# Mutating a helical minibinder against a hibiscus UBN2 domain

The target was a UBN2 domain-containing protein from Hibiscus trionum, possibly a single domain of the full protein. Its site was a largely helical surface, with hydrophobic side chains bordered by polar and acidic ones.

Target sequence: MSSCKDAKEVWDKLEVTYEGTNEVNETKIGLLNLKYENFKMEPDEDVTNMFDRFSTITNELKGYGEIISEDKLVRKLLYSLPESWDSKKTAIIEAKNLKTLKLDELMGSLLTLEIMKK

Starting binder, 73 residues: SDEELVELFEAGYRGHKAEHRALEARIEADVAAGRISEREALRRLARAQSTFFRKMRTLLEPIEAEQRRRRQQ

The predicted pose of the binder on its target:
Amino acid sequence: MSSCKDAKEVWDKLEVTYEGTNEVNETKIGLLNLKYENFKMEPDEDVTNMFDRFSTITNELKGYGEIISEDKLVRKLLYSLPESWDSKKTAIIEAKNLKTLKLDELMGSLLTLEIMKK
Amino acid sequence: SDEELVELFEAGYRGHKAEHRALEARIEADVAAGRISEREALRRLARAQSTFFRKMRTLLEPIEAEQRRRRQQ
Repeated sequence: MSSCKDAKEVWDKLEVTYEGTNEVNETKIGLLNLKYENFKMEPDEDVTNMFDRFSTITNELKGYGEIISEDKLVRKLLYSLPESWDSKKTAIIEAKNLKTLKLDELMGSLLTLEIMKK
Repeated sequence: SDEELVELFEAGYRGHKAEHRALEARIEADVAAGRISEREALRRLARAQSTFFRKMRTLLEPIEAEQRRRRQQ
């Protein structure tokens, strides 16, 4: 499987043929983890849309029993921001303890910065 | 001014954050007391997060509308 189209075909076939089996679930988890690891804020995307897309992935992973700790989620989102956010990202990293920063606090900080930017 | 919009946002945000923290604490207490399972707690925490994100989007709607209005002047 060398393209996104090929991967979608594999996913669809697994759902039709083996829905609910352990092998199908492991493949779905693998594809979701790849989406998580490749997650980036899209060009011209706003913060609320980015959080919605991210939470869809992590909630699906939770549905399969794959729990990612909140500190890892916060770090992933910070490092998913584009270069245009670099100074703001640095300010958050220096002002906050990333071990204890909660997702709602990150969202609040990013939204405040987004309001000021406009 | 932008300061006014930030202050309005932050006031609503503080309220939603406090509500979210209280809900998390209640779910954690229910697990500790044996009233719900850990699996049920995970489902409730996921719904609480979705509710928080929805409330934040709703908080932003009038702020974004005002920003658009100011740009049209």

The binder laid two helices across target Phe51, Met107, Leu111 and Ile115, with Asp46, Asp52, Asp104 and Glu105 nearby. All structures and effects on binding were computed, not measured. Each round mutated the baseline, meaning the best binder so far.

## Round 1: glutamate in place of Arg21, leucine in place of Phe53

Arg21, on the binder's first helix, formed salt bridges with target Asp104 and Glu105. Phe53, on the second, rested against target Phe51, Ser55 and Met107. With both mutations included, the binder was predicted to underperform the baseline. No reliable pose emerged. Glutamate probably repelled the acidic pair, and leucine may have underfilled the ring's space.

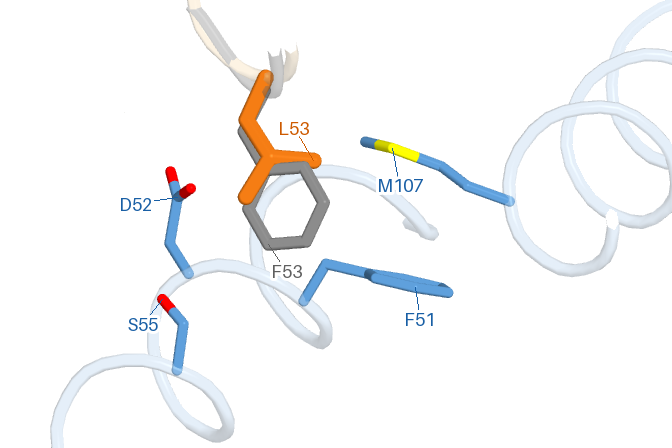
Leucine in place of Phe53, overlaid on the baseline pose near Phe51, Ser55 and Met107, with the old side chain gray, the new one orange and target residues blue. Dashes in these pictures mark polar contacts in a single prediction; the text goes by what most predictions agree on, which may be fewer bonds.

## Round 2: tyrosine in place of Glu24, asparagine in place of Phe52, isoleucine in place of Leu60

Glu24 grazed target Lys102. On the second helix, Phe52 lay against target Asp104 and Met107, and Leu60 against Leu111 and Ile115. Of the two designs, the better predicted binder was the baseline. The variant's placement was uncertain, but small, polar asparagine seemed a poor partner for methionine.

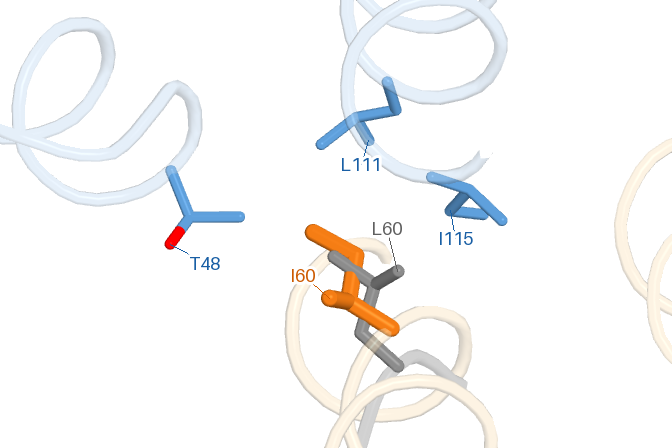
Isoleucine in place of Leu60, overlaid on the baseline pose beside target Thr48, Leu111 and Ile115.

## Round 3: tyrosine in place of Phe53, asparagine in place of Arg71

Phe53 met target Phe51, Ser55 and Met107, while Arg71, near the binder's C-terminus, just reached target Lys118. Predicted affinity after these mutations stood below the baseline's, without a dependable pose. Tyrosine's hydroxyl may have been difficult to bury.

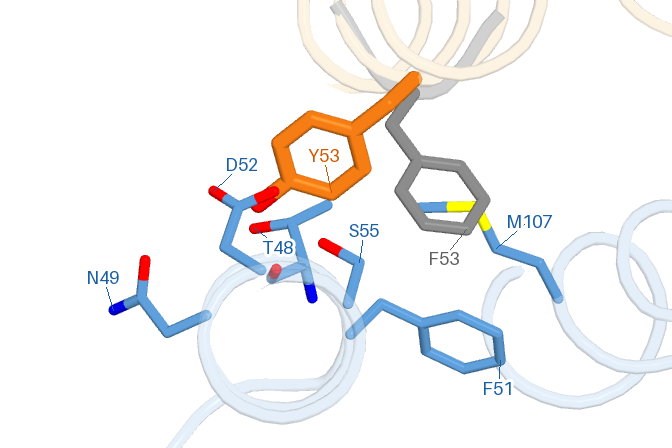
Tyrosine in place of Phe53, overlaid on the baseline pose near target Phe51, Ser55 and Met107.

## Round 4: phenylalanine in place of Val6, arginine in place of His20, tyrosine in place of Ile63

Val6 and Ile63 touched target Ile115 from different helices, and His20 touched target Asp104. As a variant of the baseline, this was a weaker binder in the model, which could not place it confidently. Two added rings might have crowded Ile115.

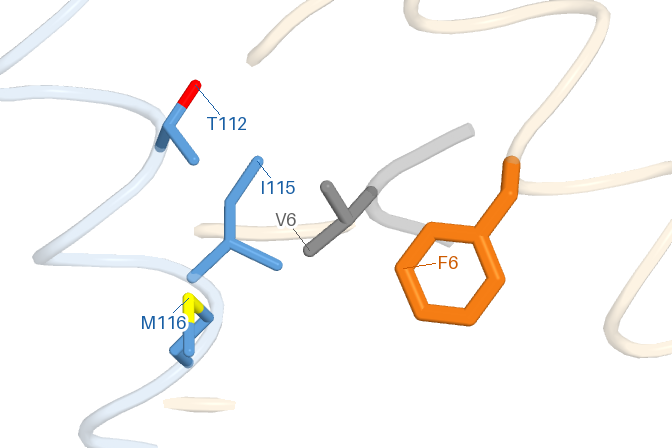
Phenylalanine in place of Val6, overlaid on the baseline pose near target Thr112, Ile115 and Met116.

## Round 5: proline in place of Leu5, aspartate in place of Glu24

These first-helix residues only brushed target Ile115 and Lys102, respectively. The mutant was expected to bind less avidly than the baseline, and its pose was unresolved. Proline, which lacks a backbone amide hydrogen, may have disturbed the helix.

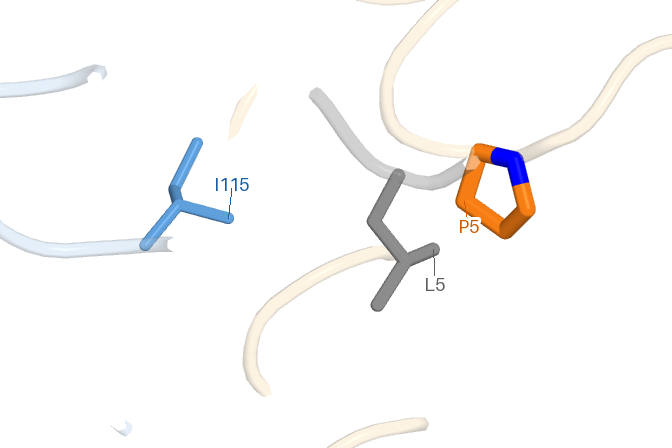
Proline in place of Leu5, overlaid on the baseline pose beside target Ile115.

## Round 6: leucine in place of Glu10, arginine in place of Met56, lysine in place of Arg71

Glu10 hydrogen-bonded to target Thr112, Met56 nestled against target Met107 and Leu111, and Arg71 skimmed target Lys118. Carrying these mutations, the binder was predicted to fall short of the baseline. No trustworthy complex resulted. Leucine could not make the hydrogen bond, and arginine probably put charge into a hydrophobic patch.

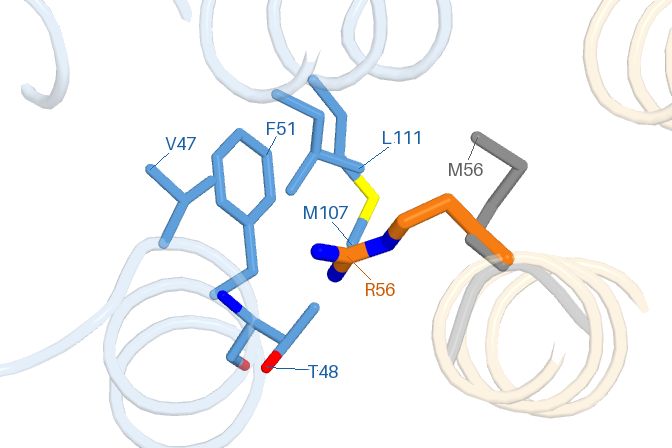
Arginine in place of Met56, overlaid on the baseline pose near target Phe51, Met107 and Leu111.

## Round 7: glutamate in place of Lys17, histidine in place of Phe53, phenylalanine in place of Ile63

Lys17 formed a salt bridge with target Glu105, Phe53 adjoined target Phe51 and Met107, and Ile63 touched target Ile115. Between baseline and variant, the model favored the baseline and left the variant's position uncertain. Like charges near Glu105, or a more polar ring at position 53, could have contributed.

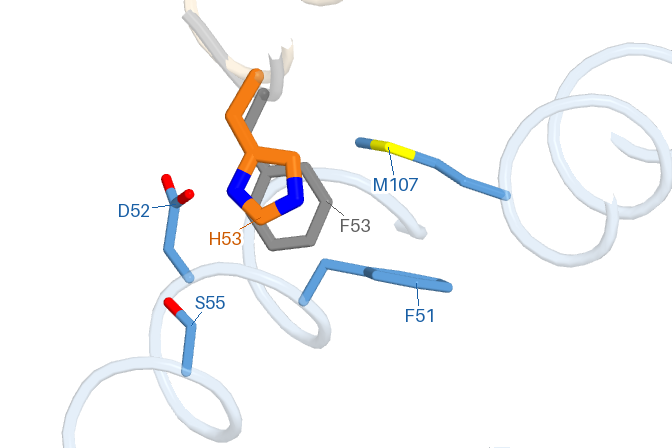
Histidine in place of Phe53, overlaid on the baseline pose near target Phe51, Ser55 and Met107.

## Round 8: lysine in place of Glu10 and of Arg71

Glu10 held its hydrogen bond to target Thr112, whereas Arg71 scarcely met target Lys118. Computed affinity stood below the baseline's, with no convincing pose. Lysine cannot accept a side-chain hydrogen bond as glutamate can, which may have mattered at Thr112.

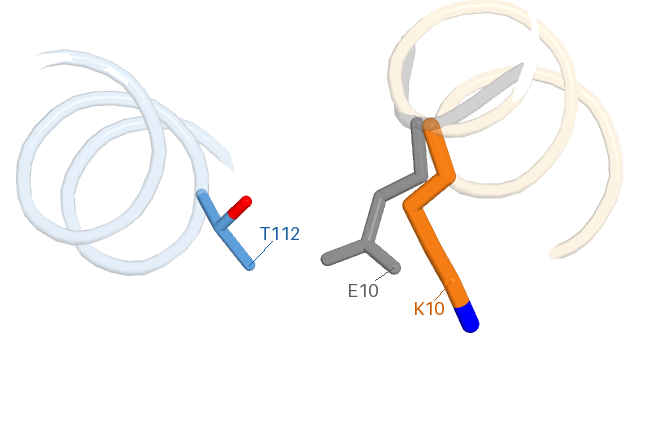
Lysine in place of Glu10, overlaid on the baseline pose beside target Thr112.

## Round 9: alanine in place of Tyr13, glutamine in place of Ser50

Tyr13 covered target Gly108 and hydrogen-bonded to the backbone of Asp104. Ser50 lightly touched target Asn59. This variant was a weaker predicted binder than the baseline and had no settled pose. Glycine leaves room for a ring to approach closely, and alanine probably left that space empty.

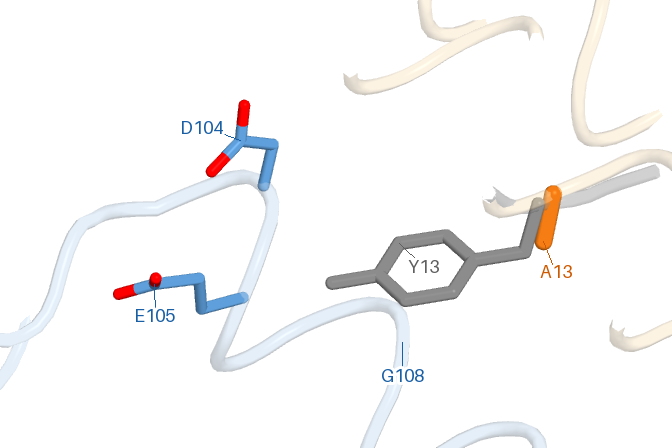
Alanine in place of Tyr13, overlaid on the baseline pose near target Asp104, Glu105 and Gly108.

## Round 10: glutamine in place of Glu10, isoleucine in place of Leu42, phenylalanine in place of Leu60

Glu10 bonded to target Thr112, Leu42 touched Ile67 in a target loop, and Leu60 met target Leu111 and Ile115. The mutant was expected to bind far more avidly than the baseline, and replaced it.

Gln10 kept the hydrogen bond without the charge, and Ile42 retained its neighbor. Phe60 extended leucine's contacts to target Thr48 and Glu114, while binder Ser50 gained a hydrogen bond to target Asn59. Broader packing and less negative charge were plausible benefits, but neither was tested alone.

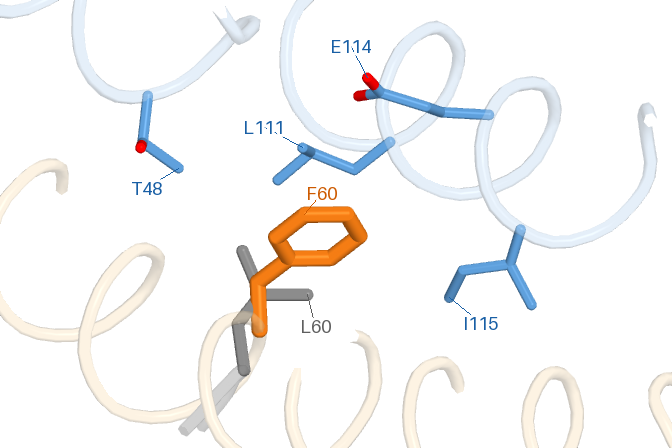
Phenylalanine in place of Leu60, with target Thr48, Leu111, Glu114 and Ile115.

## Round 11: methionine in place of Leu5, tryptophan in place of Phe53

Leu5 lay at the fringe of target Ile115, and Phe53 against target Phe51, Ser55 and Met107. With these mutations, the binder was predicted to underperform the new baseline by a wide margin. It lost its well-defined pose, perhaps because tryptophan was too bulky for a space that suited phenylalanine.

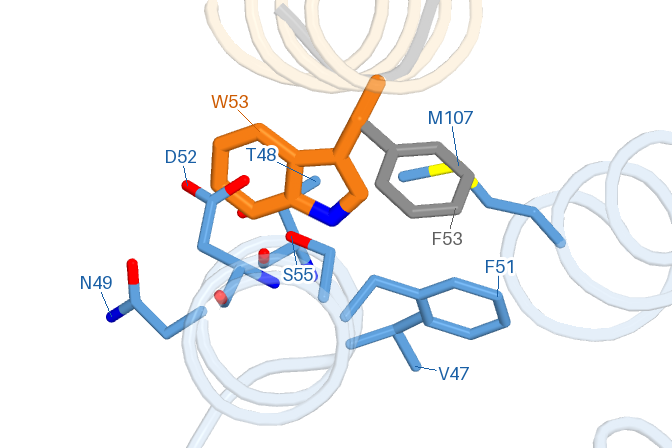
Tryptophan in place of Phe53, overlaid on the baseline pose near target Phe51, Asp52, Ser55 and Met107.

## Round 12: arginine in place of Ala41, glutamine in place of Arg44

Neither second-helix residue made steady contact with the target. Of the two designs, the better predicted binder was the variant, which became the baseline. The new side chains also lacked steady partners, so contacts did not explain the gain.

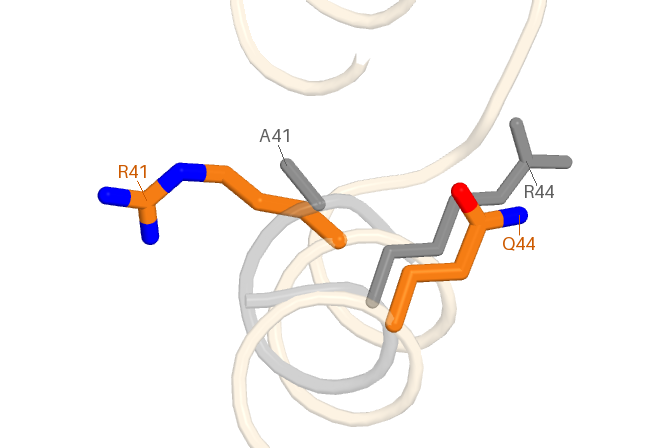
Arginine in place of Ala41 and glutamine in place of Arg44, with no target residue close enough to draw.

## Round 13: isoleucine in place of Lys17, lysine in place of Phe60

Lys17 paired with target Glu105, and Phe60 lay against target Leu111, Glu114 and Ile115. Predicted affinity stood above the baseline's, and both mutations were carried forward.

Ile17 leaned on target Asp104, while Lys60 touched target Thr48 and formed a salt bridge with Asp46. These contacts may have outweighed several costs. Binder Val6 left target Ile115, Phe9 left target Gly108, Tyr13 lost its backbone hydrogen bond, and Glu24 approached the like-charged target Asp104.

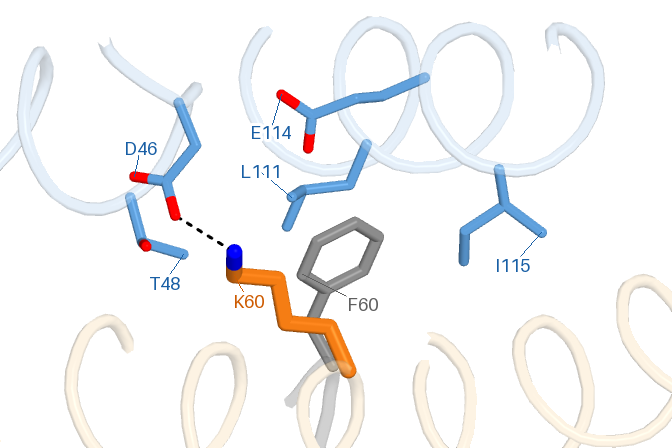
Lysine in place of Phe60, with target Asp46, Thr48, Leu111, Glu114 and Ile115.

## Round 14: tyrosine in place of Phe52, glycine in place of Arg57

Phe52 rested on target Asp104 and Met107. Arg57 hydrogen-bonded to target Thr48 and Asn49 and formed a salt bridge with Asp52. This variant was modelled as a weaker binder than the baseline.

Tyr52 kept its packing and added a hydrogen bond to the target's Asp104 backbone, but Gly57 merely grazed Thr48. Binder Gln10 also lost its hydrogen bond. Removing arginine's polar network, and putting flexible glycine in a helix, probably cost more than tyrosine supplied.

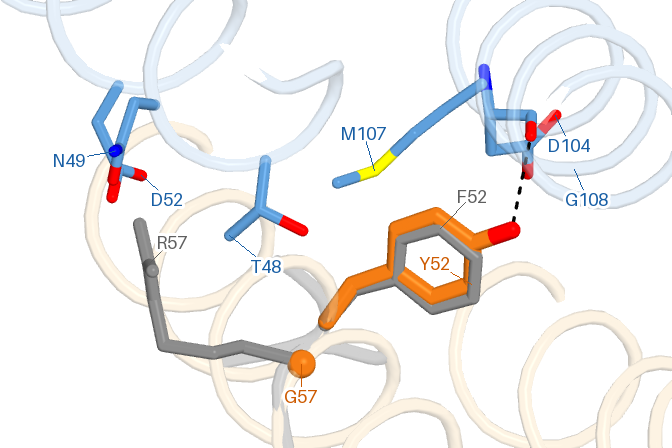
Tyrosine in place of Phe52 and glycine in place of Arg57, with target Thr48, Asn49, Asp52, Asp104 and Met107.

## Round 15: tyrosine in place of Phe9, arginine in place of Lys60

Phe9, on the first helix, contacted target Leu111, Thr112 and Ile115, while Lys60 engaged target Asp46 and Thr48. The mutant was expected to bind far less avidly than the baseline.

Tyr9 kept its neighbors and hydrogen-bonded to the target's Gly108 backbone. Arg60 switched to target Glu114 and Leu111, and Arg57 lost its hydrogen bond to target Thr48. Burying a hydroxyl or loosening the hold near Thr48 may have hurt, though the contacts did not readily explain so large a drop.

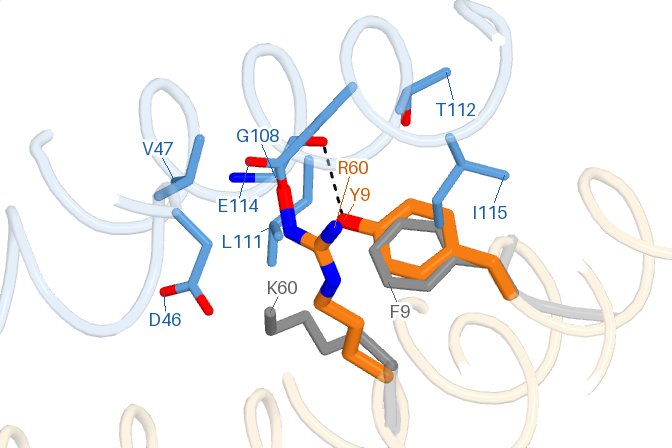
Tyrosine in place of Phe9 and arginine in place of Lys60, with target Asp46, Gly108, Leu111 and Glu114.

## Round 16: leucine in place of Lys60, arginine in place of Glu64, isoleucine in place of Glu66

Lys60 paired with target Asp46, Glu64 sat near the like-charged target Asp46 and Glu114, and Glu66 had no steady partner. With these mutations, the binder was predicted to track the baseline closely, and the baseline was retained.

Leu60 met target Leu111 and Ile115. Arg64 formed salt bridges with both target acids and a hydrogen bond to Thr48, which Arg57 lost. Ile66 stayed clear of the target. Arg64 may simply have taken over lysine's role.

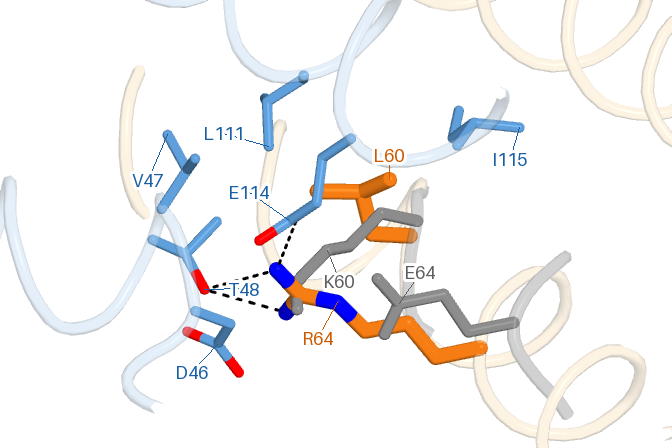
Leucine in place of Lys60 and arginine in place of Glu64, with target Asp46, Thr48, Leu111, Glu114 and Ile115.

## What the target wanted from a binder

The best design came from round 13 and included the mutations of rounds 10 and 12. It had a confidently modelled interface and far stronger predicted binding than the start.

Final binder: SDEELVELFQAGYRGHIAEHRALEARIEADVAAGRISERERIRQLARAQSTFFRKMRTLKEPIEAEQRRRRQQ

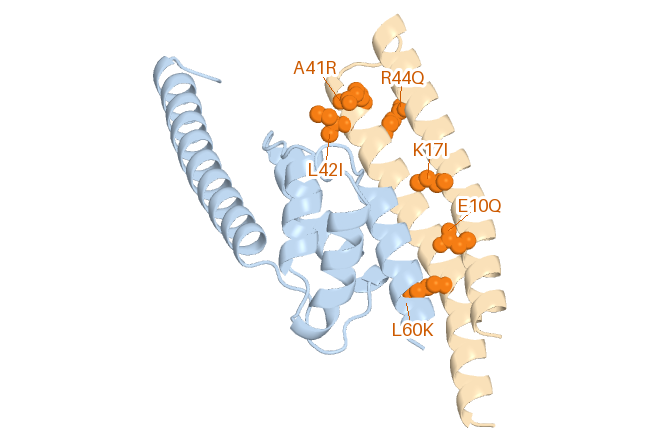
The final complex, with the target pale blue, the binder pale orange and side chains differing from the start as orange spheres.

The predictions favored a hydrophobic center, with binder Phe9, Phe52, Phe53, Met56 and Ile63 covering target Phe51, Met107, Leu111 and Ile115, and Tyr13 over Gly108. Around it, they favored glutamine at position 10 for target Thr112, and positive side chains facing acids: Arg21 for target Asp104 and Glu105, Arg57 for Asp52, and Lys60 for Asp46. Position 60 also accommodated hydrophobic residues, and position 17 did not require its salt bridge.

The predictions disfavored variants that replaced Phe53, placed polar groups in the center, removed Arg57, pointed glutamate at the target's acids, or put proline or glycine in a helix. Added hydrogen bonds did not guarantee a gain. Because every round combined mutations, each preference remained an inference.